# Nanobody variants against an IS110-like transposase domain

The starting design is a 123-residue nanobody (VHH) that has no reliably predicted position on its target, so none of its contacts can be trusted. The target is a transposase IS110-like N-terminal domain-containing protein from Bacillota, and the sequence used may cover just one domain. All structures and effects on binding described here are a prediction model's presumably reasonable estimates, and none has been measured.

Target sequence: MIYAGIDVAKDKHDCFITNSDGEVLFKAFTIQNNRDGFDDLFQKISSVTEDLAKVKVGLEATGHYSYNLLGYLVDKGLTTYVINPLHTNLYRKSLSLRKTKTDKVDARTIASMIMSDVNLKS

Starting nanobody: EVQLVESGGGVVQPGGSLRLSCAASGFTLSGVAMYWYRQAAGIERELIASIFSGGSTAYVDSVKGRFTISRDNSENTMYLQMNSLRAEDTGLYYCAALIVTVSGRLGKFNGYWGQGTLVTVSS

The predicted pose of the binder on its target:
């Protein structure tokens, strides 16, 4: 399984891609909030798998900044999840003894949340 | 079953106007964020206008000031008023709904698009 976390913002998005073994396939990278940025993300995903059914994409609960990206991802056939911001904050707090340098929810945290919930549900 | 049916496309001269309609069934559009997408030949479709559940709207820069998204909850129908049309506005226009189904801490996006209505801006 391939997990992509996306931290949505107005002009650009931060992305993080890992597999189910915990291997970082792409360390945090940024895409522009436009077609060129979306194509860059899709190219990176396609470079690590030819089977899009193995990919799970997650992003935090959204305003209109994410809707172009969401339409793109769903149109490409990628399984896409939203994470409730309240649940994101609770998840980060549950990791408080293992904190990184930043308290902000980032693309790595989002990817970790998707991997954790999807794997436990199966 | 969720269904979206677009209508109102046609051939129009540059500078002209068209009003597109998107009839929704299988859900009440007043509680759902709705969108217009456009697909030019050889290009993947792109979002151009949004209307959110609270009634606020958003547009991409290329249509801002020329296009107006609206909805009529009594008709369960969304509209796109297109004014000052240009040749680059030619394409297949889709209405869409992104409906989230919640299971535990995750919501899964389910995308619904209509069949599209063709707009041709040509002299």
């Amino acid at each position: 399984m391939i997990y992509a976390g996306i931290d949505v913002a107005k002009d650009k998005h931060d992305c993080f891609i890992t597999n189910s073994d915990g291997e970082v396939l792409f360390k945090a990278f940024t895409i522009q909030n436009n077609r060129d940025g979306f194509d860059d993300l899709f190219q990176k995903i396609s470079s690590v798998t030819e089977d899009l059914a193995k990919v799970k994409v997650g992003l935090e609960a959204t305003g209109h900044y994410s809707y172009n990206l969401l339409g793109y991802l769903v149109d490409k056939g990628l399984t896409t999840y939203v994470i409730n911001p309240l649940h994101t904050n609770l998840y980060r707090k549950s990791l408080s003894l293992r904190k990184t340098k930043t308290d902000k929810v980032d693309a790595r945290t989002i990817a970790s949340m998707i991997m954790s919930d999807v794997n436990l549900k199966s | 079953e969720v269904q979206l049916v677009e209508s109102g496309g046609g051939v129009v001269q540059p500078g002209g106007s068209l009003r597109l309609s998107c009839a929704a069934s299988g859900f009440t559009l007043s509680g759902v964020a709705m969108y217009w997408y456009r697909q030019a030949a050889g290009i993947e479709r792109e979002l151009i206008a949004s209307i959110f559940s609270g009634g606020s709207t958003a547009y991409v820069d290329s249509v801002k000031g020329r296009f107006t998204i609206s909805r009529d909850n009594s008709e369960n129908t969304m509209y796109l008023q297109m004014n000052s049309l240009r040749a680059e506005d030619t394409g297949l226009y889709y209405c869409a709904a992104l409906i989230v189904t919640v299971s535990g801490r995750l919501g899964k996006f389910n995308g619904y698009w209509g069949q599209g209505t063709l707009v041709t801006v040509s002299s």

Residues are numbered sequentially along each chain, without an antibody numbering scheme. Every mutation is in the binder, whose three variable loops are CDR1, CDR2 and CDR3.

## 1. Lysine 108 to serine

Changing lysine 108 to serine in CDR3 reduces predicted binding relative to the starting design. A long, positively charged side chain gives way to a short, neutral one. Neither version is placed reliably on the target, so contacts cannot explain the drop.

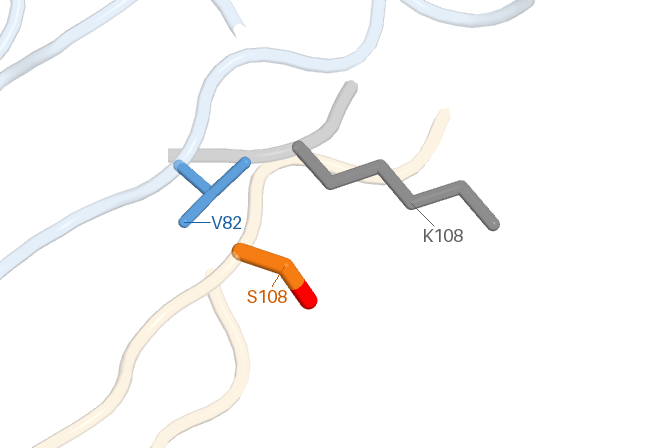
Lysine 108 to serine near target Val82, with the old binder laid onto the new pose and the old side chain in gray, the new one in orange and the target in blue. In every panel, a dashed line is a polar contact in that particular model; a bond that most other predictions lack is treated as absent in the text.

## 2. Valine 100 to tryptophan

With valine 100 mutated to tryptophan, the variant ranks lower than the start. Tryptophan offers CDR3 a broad aromatic surface but needs much more room than valine. The binding position remains uncertain, leaving it unclear whether the ring finds a partner.

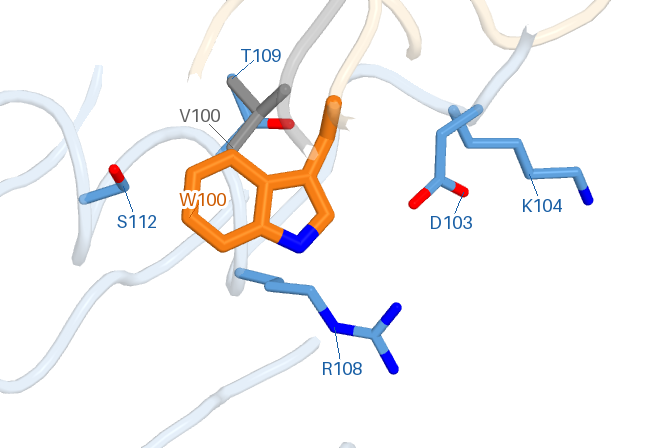
Valine 100 to tryptophan, with the old binder overlaid on the new pose beside target Asp103, Lys104, Arg108, Thr109 and Ser112.

## 3. Phenylalanine 52 to leucine and lysine 108 to arginine

This variant combines phenylalanine 52 to leucine in CDR2 with lysine 108 to arginine in CDR3, and predicted affinity decreases. Both mutations are conservative, keeping one site hydrophobic and the other positive. There are no dependable contacts to compare, and the two effects cannot be separated.

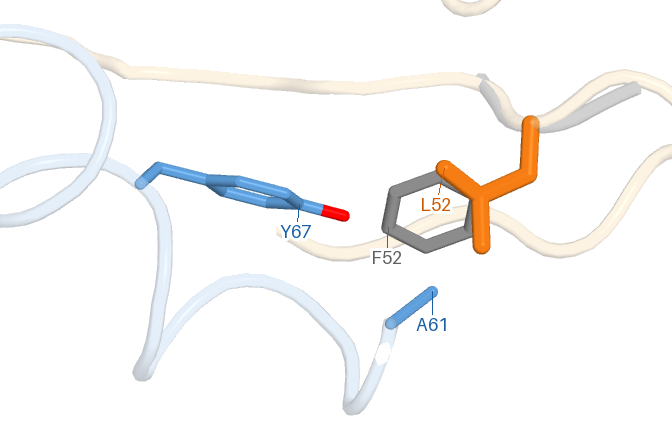
Phenylalanine 52 to leucine near target Ala61 and Tyr67, with the old binder superimposed on the new pose.

## 4. Leucine 98 to phenylalanine

The mutation of leucine 98 to phenylalanine makes the modelled interaction weaker. The site, near the beginning of CDR3, stays hydrophobic but must hold a larger, rigid ring. A poorer fit is plausible, although the complex is too uncertain to show it.

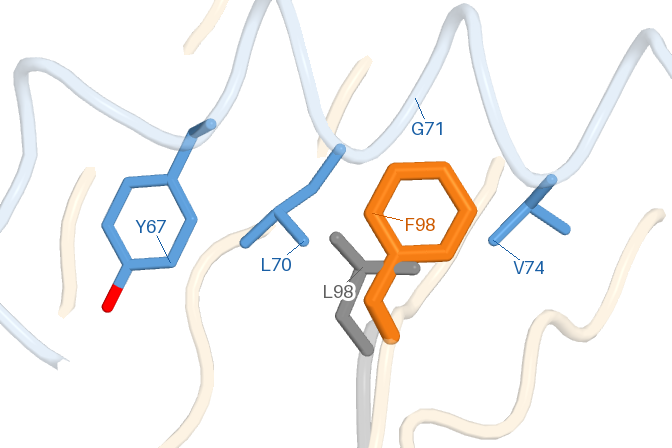
Leucine 98 to phenylalanine among target Tyr67, Leu70, Gly71 and Val74.

## 5. Tyrosine 35 to isoleucine and glycine 107 to valine

Together, tyrosine 35 to isoleucine and glycine 107 to valine reduce predicted binding. CDR1 loses an aromatic ring and its hydroxyl, while CDR3 trades a flexible glycine for a branched residue. Either could be responsible, and the nanobody still has no well-defined site.

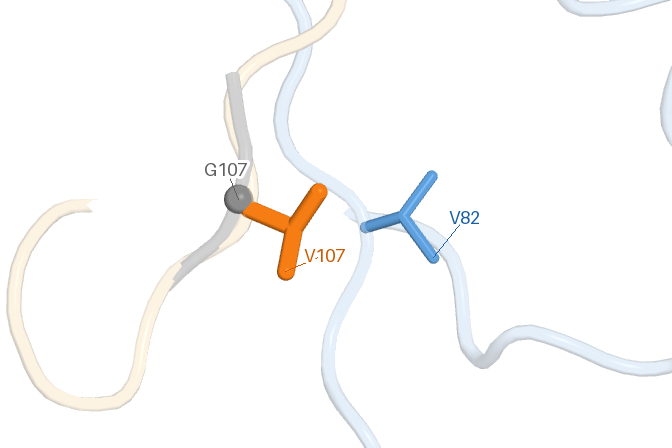
Glycine 107 to valine beside target Val82.

## 6. Arginine 105 to glycine

Mutating arginine 105 to glycine gives a variant that ranks below the start. The middle of CDR3 loses a charged side chain and gains backbone freedom. A looser loop generally costs more to order on binding, but no trustworthy contacts support that reading here.

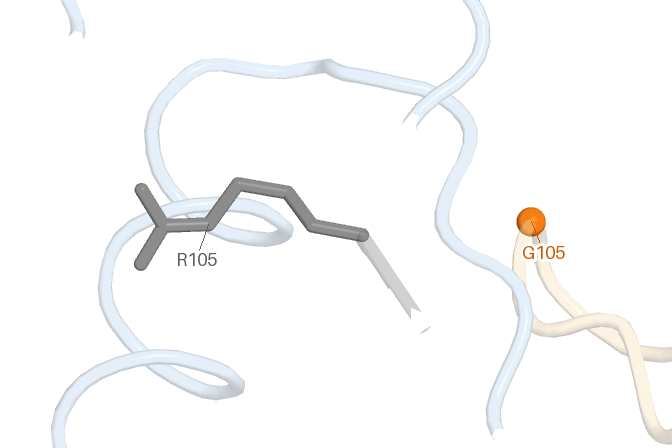
Arginine 105 to glycine, with the old binder laid onto the new pose and no target residue near enough to draw.

## 7. Arginine 105 to glutamine and lysine 108 to histidine

When arginine 105 to glutamine is paired with lysine 108 to histidine, predicted affinity falls. Both CDR3 sites remain polar but largely give up their positive charge. The result agrees with the single mutations at these positions, though the unresolved interface cannot establish charge as the cause.

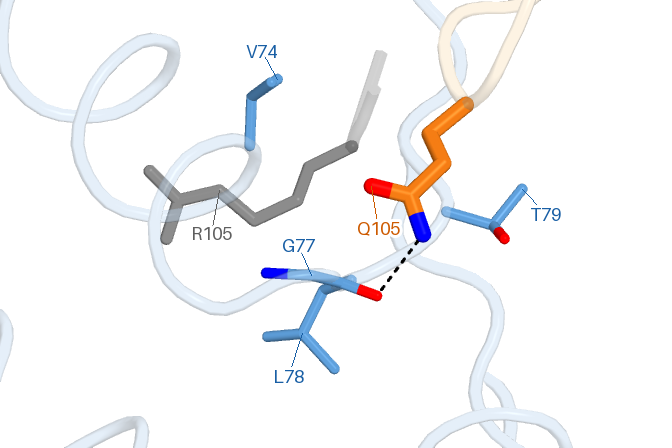
Arginine 105 to glutamine near target Val74, Gly77, Leu78 and Thr79, with the old binder overlaid on the new pose.

## 8. Phenylalanine 109 to serine

Phenylalanine 109 to serine weakens the modelled interaction. The mutation replaces a large hydrophobic group in CDR3 with a small polar one. Placement is uncertain before and after, so a loss of buried nonpolar surface is only an inference.

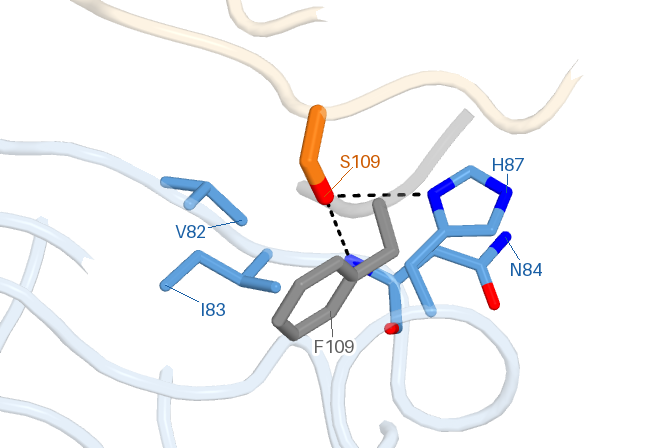
Phenylalanine 109 to serine, with the old binder superimposed on the new pose near target Val82, Ile83, Asn84 and His87.

## 9. Phenylalanine 52 to valine and glycine 107 to tyrosine

A variant carrying phenylalanine 52 to valine and glycine 107 to tyrosine ranks lower than the start. An aromatic ring leaves CDR2 and another appears in CDR3, without producing a credible binding position. Neither site has been changed alone, so the loss cannot be assigned to one of them.

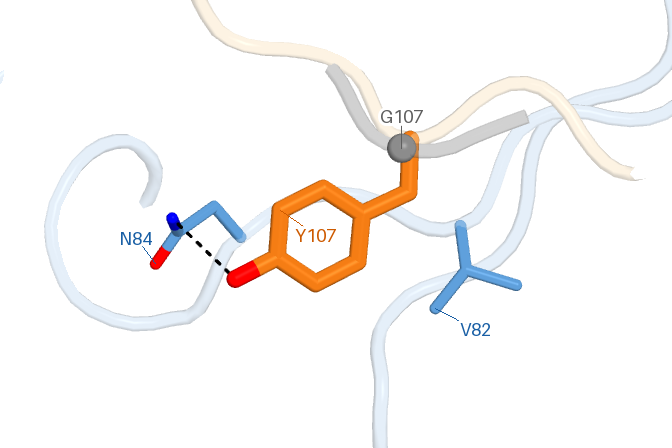
Glycine 107 to tyrosine beside target Val82 and Asn84.

## 10. Phenylalanine 109 to glutamine

On changing phenylalanine 109 to glutamine, predicted binding is reduced. Glutamine is longer than serine but is likewise polar and lacks a ring. The two results suggest that this CDR3 position prefers a hydrophobic or aromatic residue, though neither variant supplies reliable contacts.

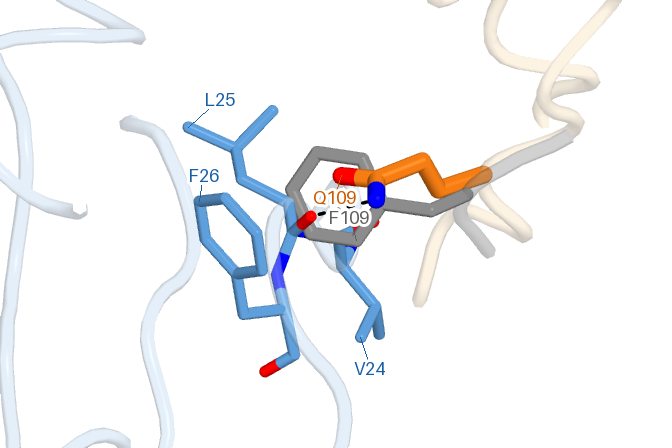
Phenylalanine 109 to glutamine near target Val24, Leu25 and Phe26, with the old binder laid onto the new pose.

## 11. Glycine 104 to threonine

Glycine 104 to threonine lowers predicted affinity. Glycine can adopt backbone angles that are unfavorable for branched threonine, so the mutation may hinder a turn in CDR3. The modelled complex is too doubtful to offer an explanation from contacts.

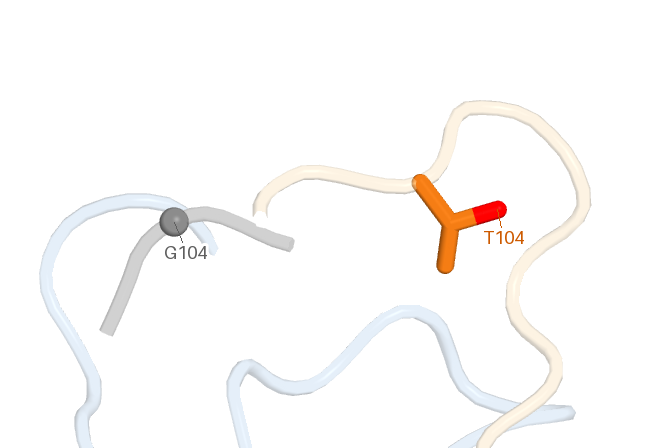
Glycine 104 to threonine, with the old binder overlaid on the new pose and no target residue within drawing range.

## 12. Lysine 108 to glycine

With lysine 108 changed to glycine, the modelled interaction gets weaker, and the start remains the best design so far. As with serine, CDR3 loses both a charge and a long aliphatic stem. Without a settled binding position, it is unclear which matters.

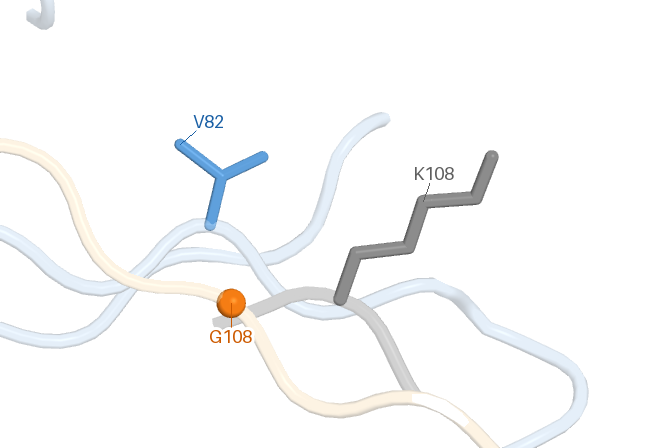
Lysine 108 to glycine beside target Val82, with the old binder superimposed on the new pose.

## 13. Alanine 33 to proline

Alanine 33 to proline in CDR1 improves predicted binding, and this variant becomes the best design so far. The alanine version could not be placed reliably, whereas Pro33 now rests against Tyr67 in a target helix.

Proline's ring often sits well against aromatic side chains, and it also restricts the backbone. The gain may come from the contact, from a better organized CDR1, or from both. Pro33 is carried forward.

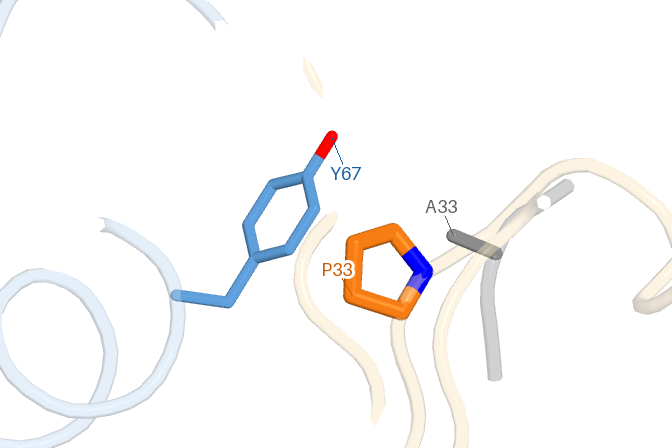
Alanine 33 to proline beside target Tyr67.

## 14. Alanine 58 to phenylalanine

Adding alanine 58 to phenylalanine to the Pro33 design increases predicted affinity by a large margin. In CDR2, Ala58 only grazes target Asn68, while Phe58 lies against it.

Asparagine is polar, but its flat amide and its methylene group can both sit against an aromatic ring. The larger side chain probably fills space that alanine leaves open beside the target helix. The best design so far now carries Pro33 and Phe58.

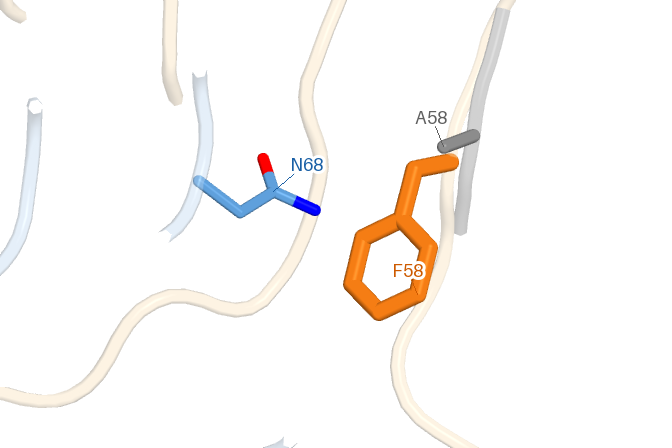
Alanine 58 to phenylalanine beside target Asn68.

## 15. Phenylalanine 52 to tyrosine and glycine 111 to leucine

With phenylalanine 52 to tyrosine in CDR2 and glycine 111 to leucine in CDR3, the variant ranks higher than the best design so far. Tyr52 keeps the contacts that phenylalanine makes with target His64 and Tyr67. It also gains a hydrogen bond to target Asn68, presumably through the added hydroxyl.

Gly111 makes only marginal contact with target Val74, whereas Leu111 presses against both Val74 and Asp75. Meanwhile, binder Leu98 loses its contact with Val74, so one leucine seems to take over from the other on this hydrophobic spot. Either mutation could account for the gain, and both are carried forward.

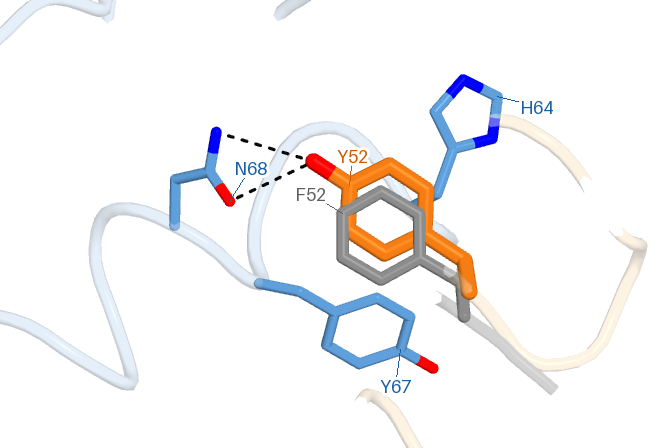
Phenylalanine 52 to tyrosine among target His64, Tyr67 and Asn68.

## 16. Serine 50 to glycine

Mutating serine 50 to glycine in CDR2 sharply reduces predicted binding compared with the best design so far. Ser50 forms a hydrogen bond to target Asn68. With glycine in its place, the whole nanobody can no longer be positioned with confidence.

Glycine removes the hydroxyl and loosens the backbone. The size of the drop suggests that the hydrogen bond, the local shape of CDR2, or both help anchor the interface. Ser50 stays.

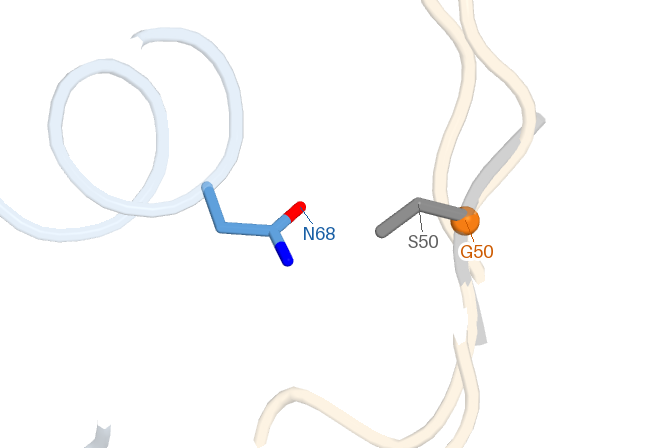
Serine 50 to glycine beside target Asn68, with the variant laid onto the earlier design's pose.

## The best design

Variant 15 is the best overall and ranks far higher than the start. It carries alanine 33 to proline, phenylalanine 52 to tyrosine, alanine 58 to phenylalanine and glycine 111 to leucine. Its interface is predicted with moderate confidence.

Final nanobody: EVQLVESGGGVVQPGGSLRLSCAASGFTLSGVPMYWYRQAAGIERELIASIYSGGSTFYVDSVKGRFTISRDNSENTMYLQMNSLRAEDTGLYYCAALIVTVSGRLGKFNLYWGQGTLVTVSS

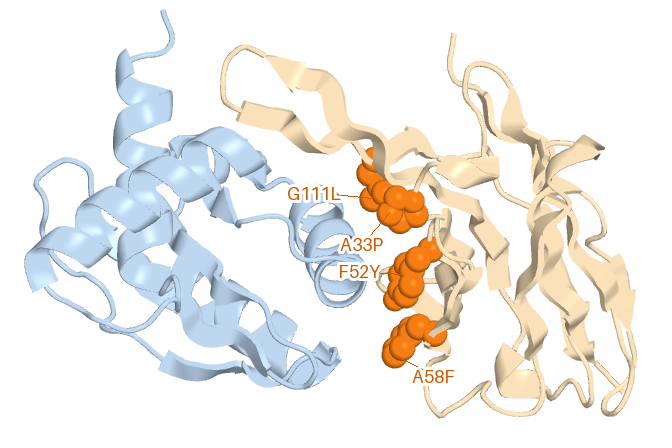
The whole final complex, with the target in pale blue, the binder in pale orange and the side chains that differ from the start as orange spheres.

## What this target wants from a binder

The predictions favor a binder that surrounds the target's helical residues Tyr67 and Asn68 with rings and hydroxyl groups. Binder Pro33, Tyr35 and Tyr52 lie against Tyr67, and Tyr35 also hydrogen bonds to its backbone. Asn68 takes hydrogen bonds from binder Ser50 and Tyr52 and is flanked by Leu47 and Phe58. Single mutations give the clearest support to proline at 33, serine at 50 and a large ring at 58.

In CDR3, the predictions favor pairing with a target strand. Binder Gly107 and Phe109 form backbone hydrogen bonds with target Val82 and Thr80, respectively. Phe109 also nestles among target Leu70, Thr80, Tyr81 and Val82, which may explain why polar replacements rank lower. Binder Leu106 and Lys108 lean on target Tyr81, while leucines at 98 and 111 cover target Leu70 and Val74.

Polar contacts complete the modelled interface, although no variant tests the following ones. Framework Glu44 forms salt bridges with target Arg35 and Lys76, framework Arg45 pairs with target Asp75, and binder Ser103 hydrogen bonds to target Lys121.

The predictions strongly disfavor glycine at binder position 50. They also disfavor polar residues at 109, short residues at 108, glycine at 105, threonine at 104 and bulky aromatics at 98 or 100, though these results come from a starting design whose placement is uncertain. Overall, they favor keeping the CDR3 residues that lie along the target strand while adding close packing and hydrogen bonds along the target helix.